User: The target is the putative mRNA interferase YoeB from Cruoricaptor ignavus: MGQYFIEYSKRAAKDLKSLSTSSSPAIKKKIENLLEELENHPRKGIGSPERLKYYNGEIYSRTINKKDRLVYEILESEKVIIVVQFLGHYDDK

The starting design is a 76-residue minibinder: MSRIREAALAAFSEDSPLRKGFRRLRRQARRVIERMEASGDESEEDERRLRRLKRRMRRSAREDMRLVRIIFRGPD

Backbone model:
Amino acid sequence: MGQYFIEYSKRAAKDLKSLSTSSSPAIKKKIENLLEELENHPRKGIGSPERLKYYNGEIYSRTINKKDRLVYEILESEKVIIVVQFLGHYDDK
Amino acid sequence: MSRIREAALAAFSEDSPLRKGFRRLRRQARRVIERMEASGDESEEDERRLRRLKRRMRRSAREDMRLVRIIFRGPD
Repeated sequence: MGQYFIEYSKRAAKDLKSLSTSSSPAIKKKIENLLEELENHPRKGIGSPERLKYYNGEIYSRTINKKDRLVYEILESEKVIIVVQFLGHYDDK
Repeated sequence: MSRIREAALAAFSEDSPLRKGFRRLRRQARRVIERMEASGDESEEDERRLRRLKRRMRRSAREDMRLVRIIFRGPD
């Protein structure tokens, strides 16, 4: 168990249900690896972590595939990572 | 989908006791942290409370990760 606790939003929970039935084993494994990295080093690692500066708070995006990005907020004081989503785009481009 | 994966998805849902419980623990931890930072005082009671809250949060987070693995690949 790493030093951060992961909390899942309502959207993230729905996204995981969708991924359980629709994604390849490789994508599922990548997601498990991403979550483990969030527990230990939420600001660096696989998926090209990118700070999203247009939002309030410390929010990052990491690539899952061409269509989907893991988006999460770091609550450093509580040592909590709130996963916002696994599916869809976070920007409009 | 197996009966076990369905139970895991239900336990993982935002409205589940597990999720509501974690959010309550996090909010309590934040209040303790904010009080400690605002006062500047080091309270043994607050420190003990924060440690207990973090232990409970760790147990909940471990259960969440187990549920995710069941949802993705089935039970261990």

Where does it sit?

Expert: Binder helix 2 lies against target Phe5, Glu7, Glu78 and Val80. Helix 3 runs from target Phe5 past Tyr8 to Ile31 and Glu32, and helix 1 meets target Leu16 and Lys17. All structures and outcomes here are computed predictions, not measurements.

User: Is a mutant with arginine 30 to methionine and valine 68 to alanine better, worse or the same as the starting reference?

Expert: Far worse, by prediction. Binder Arg30 forms a salt bridge with target Glu78, and binder Val68 grazes target Tyr8, Leu16 and Leu35. The mutant has no reliable placement, and either substitution could be responsible.

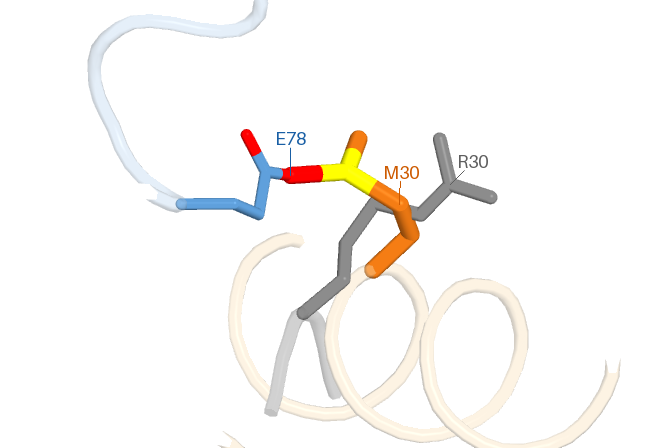
Arginine 30 to methionine beside target Glu78, with the old side chain gray, the new orange and target residues blue. These views use one predicted model apiece and draw its polar contacts as dashes; the text goes by what most predictions agree on, which may be fewer bonds.

User: Would you expect glutamate 14 to asparagine with arginine 26 to glutamate to loosen the hold?

Expert: Yes, the predicted hold loosens greatly. Position 14 leaves target Lys10, and position 26 trades a salt bridge with target Glu7 for a like charge near target Glu73. The binder shifts, plausibly because this acidic patch repels glutamate.

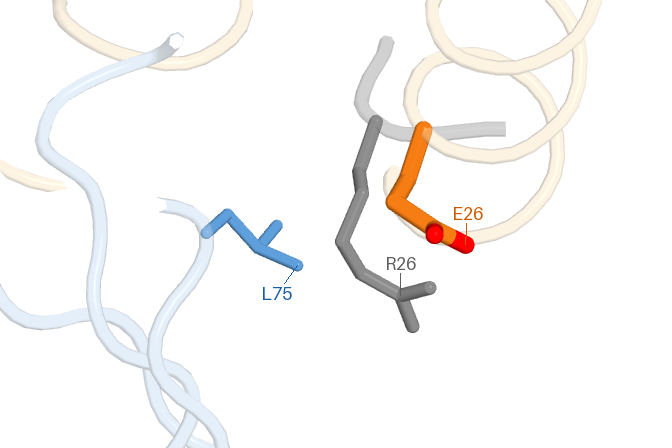
Arginine 26 to glutamate near target Leu75, with the old binder laid onto the new pose.

User: Would leucine 9 to isoleucine tighten or loosen the grip?

Expert: Loosen it, in the model. Both side chains touch target Lys17, but binder Asp64 loses contact with target Tyr8. Isoleucine branches nearer the backbone and may suit helix 1 less well.

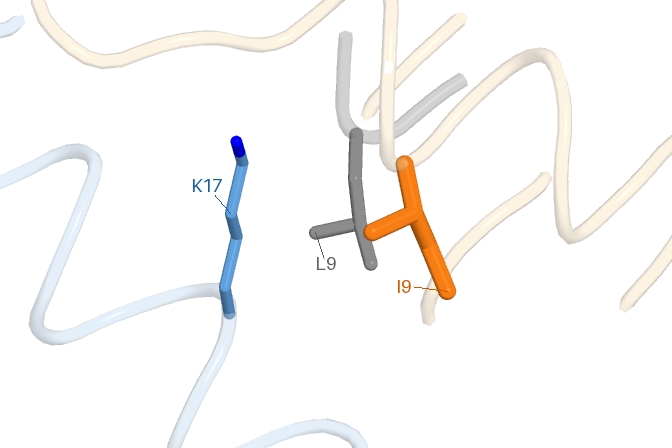
Leucine 9 to isoleucine beside target Lys17.

User: How does arginine 30 to asparagine, with glutamate 37 to asparagine and phenylalanine 72 to tyrosine, compare?

Expert: Predicted binding is far worse, with no dependable pose. Binder Phe72 nestles against target Leu16, Leu19 and Ile31, where a hydroxyl may be costly to bury. Binder Arg30's charge also goes, while Glu37 only brushes target Ser77; their effects cannot be separated.

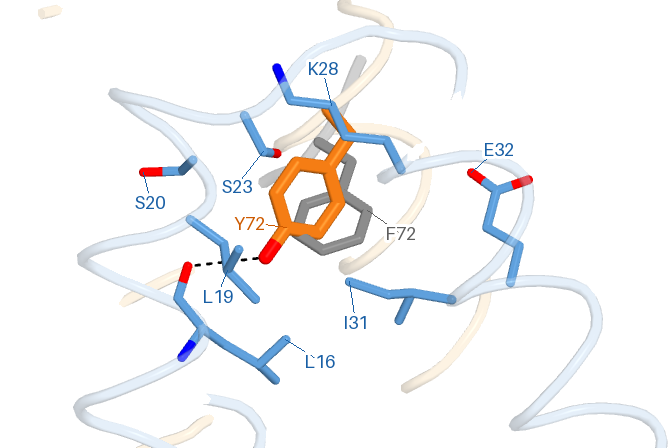
Phenylalanine 72 to tyrosine among target Leu16, Leu19, Ser20, Ser23, Lys28, Ile31 and Glu32.

User: Does arginine 30 to methionine with glutamate 37 to aspartate weaken the hold?

Expert: Yes, the modelled hold weakens. Binder Met30 still touches target Glu78 but cannot pair with its charge, and the shorter Asp37 leaves target Ser77. Either may contribute, and binder Asp64 again loses target Tyr8.

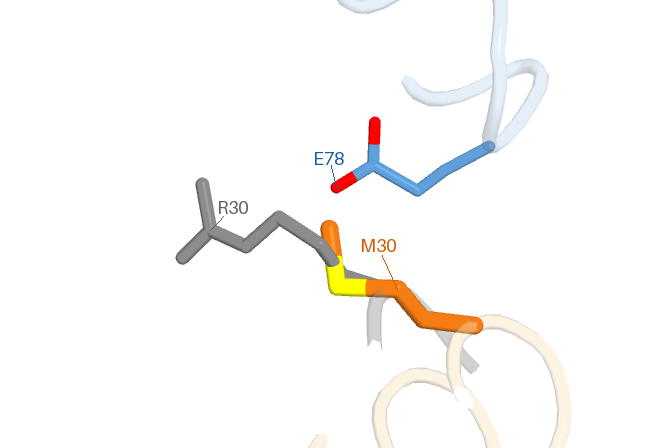
Arginine 30 to methionine beside target Glu78.

User: Would phenylalanine 72 to leucine with aspartate 76 to asparagine tighten or loosen it?

Expert: Tighten it, by prediction, so this becomes the reference. Binder Leu72 keeps target Leu16, Lys28, Ile31 and Glu32, perhaps fitting more easily than the ring; binder Asn76 makes no lasting contact. Binder Arg19 gains a hydrogen bond to target Tyr8's backbone, although binder Arg30 loses its salt bridge. Neither substitution earns sole credit.

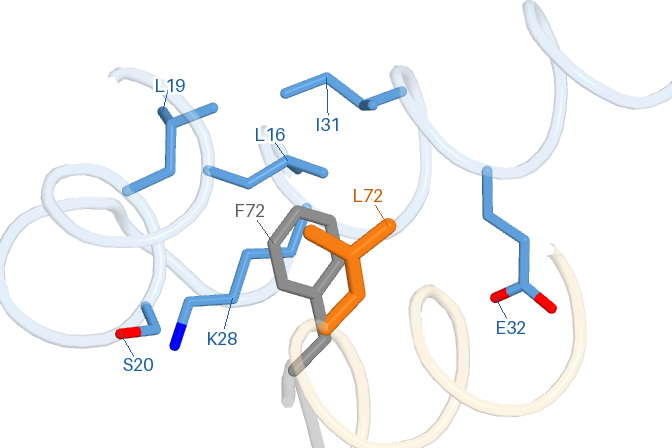
Phenylalanine 72 to leucine among target Leu16, Leu19, Ser20, Lys28, Ile31 and Glu32.

User: Is arginine 26 to alanine, with isoleucine 33 to leucine and methionine 57 to lysine, better, worse or the same?

Expert: Far worse in the prediction, without a trustworthy pose. Alanine cannot replace binder Arg26's salt bridge to target Glu7, and lysine brings charge where Met57 meets target Phe5. Both seem likelier causes than the conservative change at the binder's lightly engaged Ile33.

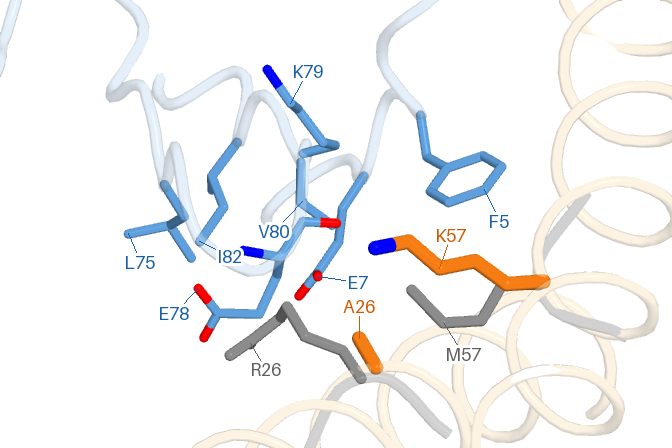
Arginine 26 to alanine and methionine 57 to lysine, laid onto the earlier pose, with target Phe5, Glu7, Leu75, Glu78, Lys79, Val80 and Ile82.

User: Would you expect aspartate 64 to methionine to loosen the hold?

Expert: No, it is predicted to tighten it, and it carries forward. Both residues touch target Tyr8, but a flexible nonpolar chain probably suits that ring better than a carboxylate. Binder Arg30 also regains its salt bridge, and Ile33 its contact with target Ser77.

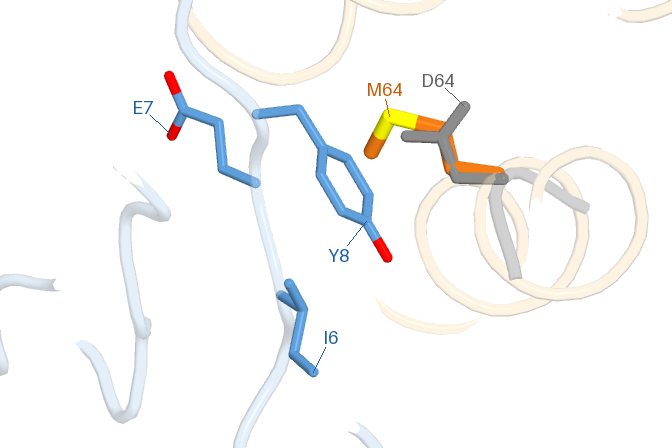
Aspartate 64 to methionine beside target Ile6, Glu7 and Tyr8.

User: Would glutamate 14 to glutamine with arginine 19 to tryptophan tighten or loosen the grip?

Expert: Loosen it, as modelled. Binder Gln14 still meets target Lys10. Trp19 rests against target Tyr8, Ser9 and Ala13 but lacks arginine's hydrogen bond to the target backbone, which may matter more than added bulk. Binder Ile33 and Met65 also lose contacts.

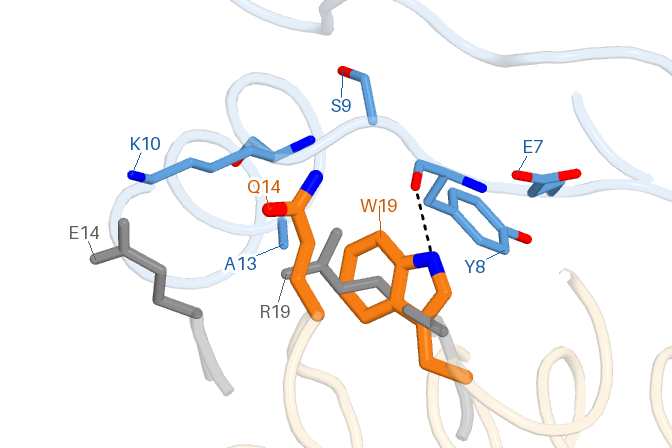
Arginine 19 to tryptophan and glutamate 14 to glutamine near target Glu7, Tyr8, Ser9, Lys10 and Ala13.

User: How does methionine 57 to proline with leucine 72 to isoleucine compare?

Expert: Computed binding is far worse, and no convincing pose emerges. Proline probably disrupts binder helix 3 where it meets target Phe5, so isoleucine's fit against target Ile31 remains unknown.

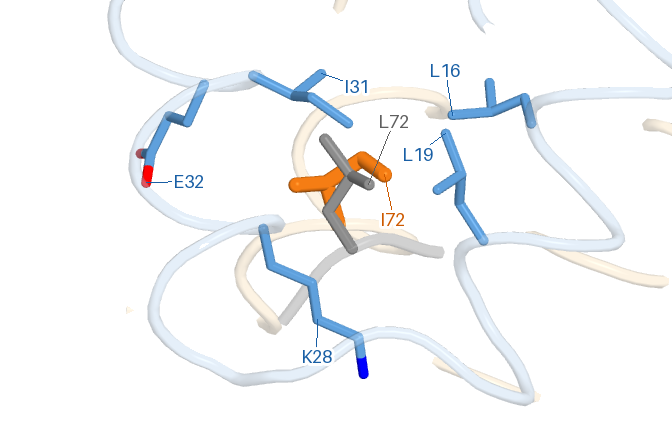
Leucine 72 to isoleucine among target Leu16, Leu19, Lys28, Ile31 and Glu32.

User: Do arginine 5 to threonine, phenylalanine 12 to methionine and glycine 74 to alanine together loosen the hold?

Expert: No, the predicted hold tightens, making this the reference. Removing binder Arg5 sacrifices a hydrogen bond to target Ser20 but may relieve repulsion from target Lys28, to which binder Ala74's backbone now hydrogen-bonds. Binder Met12 keeps target Tyr8 while releasing Ala13 and Leu16. The gain belongs to the combination.

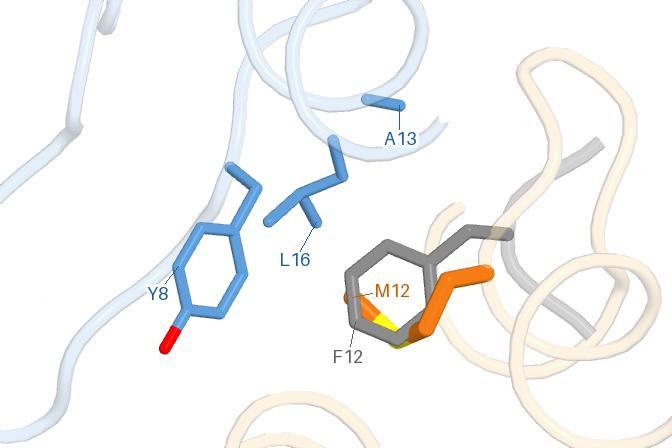
Phenylalanine 12 to methionine near target Tyr8, Ala13 and Leu16.

User: Would glutamate 14 to aspartate with methionine 36 to isoleucine tighten or loosen it?

Expert: Neither, likely: predicted binding is similar, so the reference stays. Binder Asp14 keeps the charge and the contact with target Lys10, while position 36 has no stable target partner.

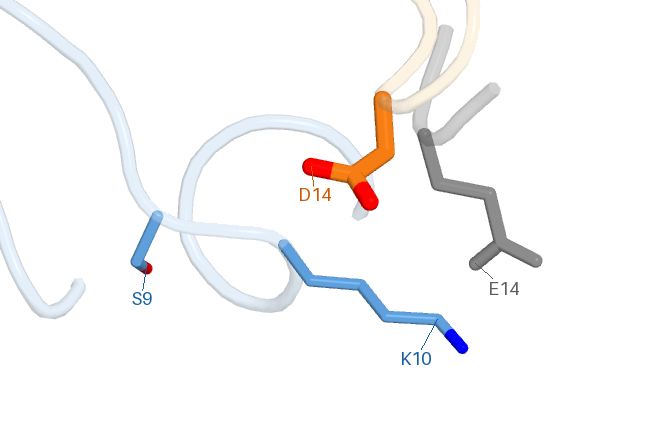
Glutamate 14 to aspartate beside target Ser9 and Lys10.

User: Is the mutant with alanine 61 to leucine and leucine 72 to aspartate better, worse or the same?

Expert: Far worse, as computed, and it cannot be placed with confidence. Binder Ala61 sits against target Phe5, where leucine may be too large. Aspartate at position 72 would put a negative charge beside the target's nonpolar Ile31 and acidic Glu32. Either could explain the loss.

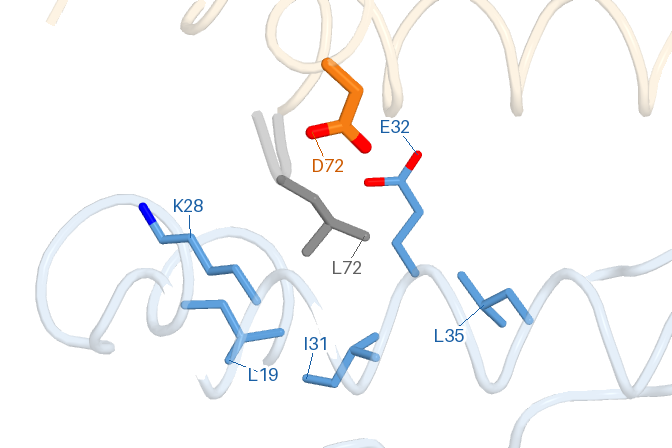
Leucine 72 to aspartate, laid onto the earlier pose, with target Leu19, Lys28, Ile31, Glu32 and Leu35.

User: Would you expect arginine 56 to glutamate to loosen the hold?

Expert: No, the predicted hold is about unchanged, and the substitution is not kept. Neither residue engages the target consistently, which probably explains why reversing this charge is tolerated.

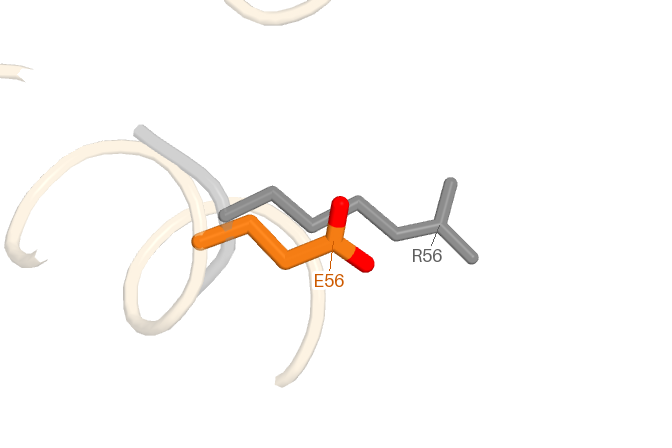
Arginine 56 to glutamate, with no target residue close enough to be drawn.

User: Would glutamate 37 to arginine tighten or loosen the grip?

Expert: Neither appreciably, in the model, so the reference stands. Both side chains only skim target Ser77, suggesting that charge matters little at this edge. Binder Arg19 gains contact with target Tyr8, without evident benefit.

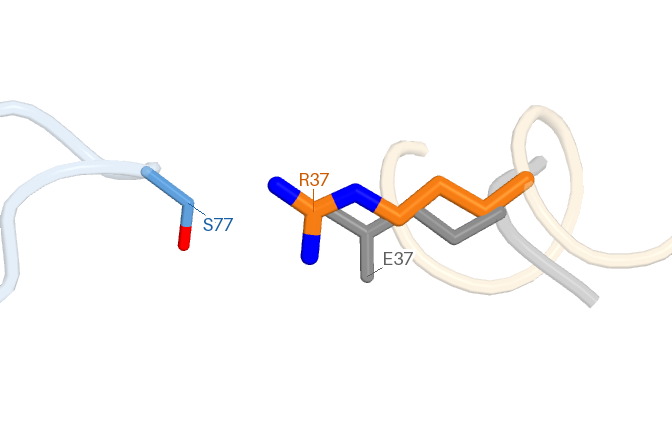
Glutamate 37 to arginine near target Ser77.

User: How does glutamate 14 to aspartate, with lysine 54 to isoleucine and arginine 62 to glutamine, compare?

Expert: Predicted binding is about the same, and none carries forward. Binder Asp14 and Ile54 keep target Lys10 and Phe5 respectively, and binder Gln62 settles against target Met1. Binder Arg19 gains contact with target Tyr8 as binder Arg30 loses its salt bridge, so gains and losses may cancel.

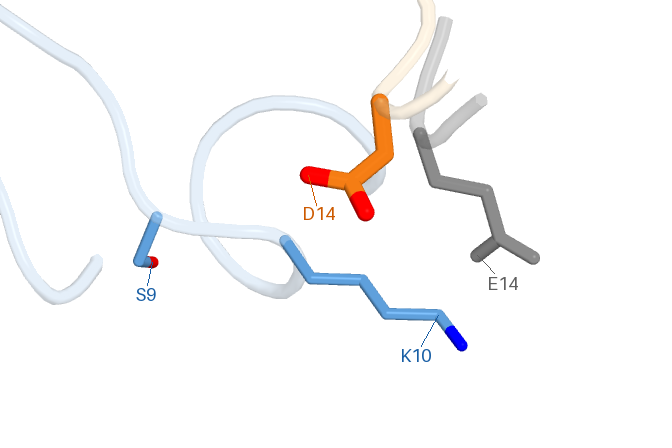
Glutamate 14 to aspartate near target Ser9 and Lys10.

User: Which design is best overall?

Expert: The mutant carrying Thr5, Met12, Met64, Leu72, Ala74 and Asn76, which has a confidently modelled interface and is predicted to bind far better than the start: MSRITEAALAAMSEDSPLRKGFRRLRRQARRVIERMEASGDESEEDERRLRRLKRRMRRSAREMMRLVRIILRAPN

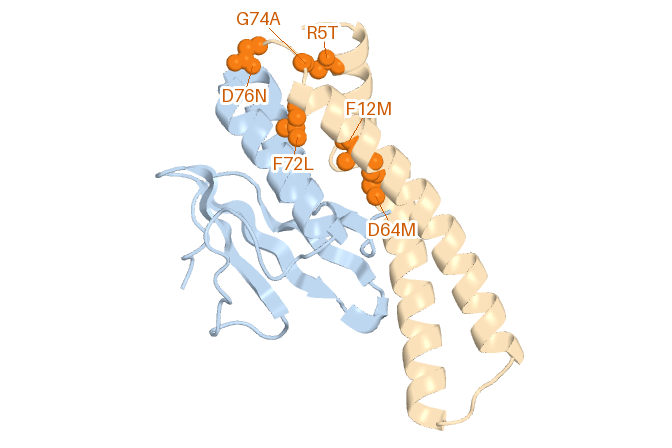
The final complex, with the target pale blue, the binder pale orange and side chains that differ from the start as orange spheres.

User: What does this target want from a binder?

Expert: The predictions favor nonpolar side chains on the target's rings: binder Phe22, Met57 and a small Ala61 around target Phe5, and binder Met12, Met64 and Val68 around target Tyr8. Of the gains, only methionine at position 64 is isolated by a single substitution. Leucine at binder position 72 appears to suit the patch around target Ile31.

They also favor arginines: binder Arg26 facing target Glu7, binder Arg19 reaching the backbone of target Tyr8, and binder Arg30 against target Glu78, although that last salt bridge comes and goes without an obvious penalty. Binder positions 37 and 56 tolerate charge reversal.

They disfavor isoleucine at binder position 9. Judging from combined substitutions only, they also argue against acids at 26 or 72, stripping arginine from 19, 26 or 30, proline or lysine at 57, extra bulk at 61 and tyrosine at 72.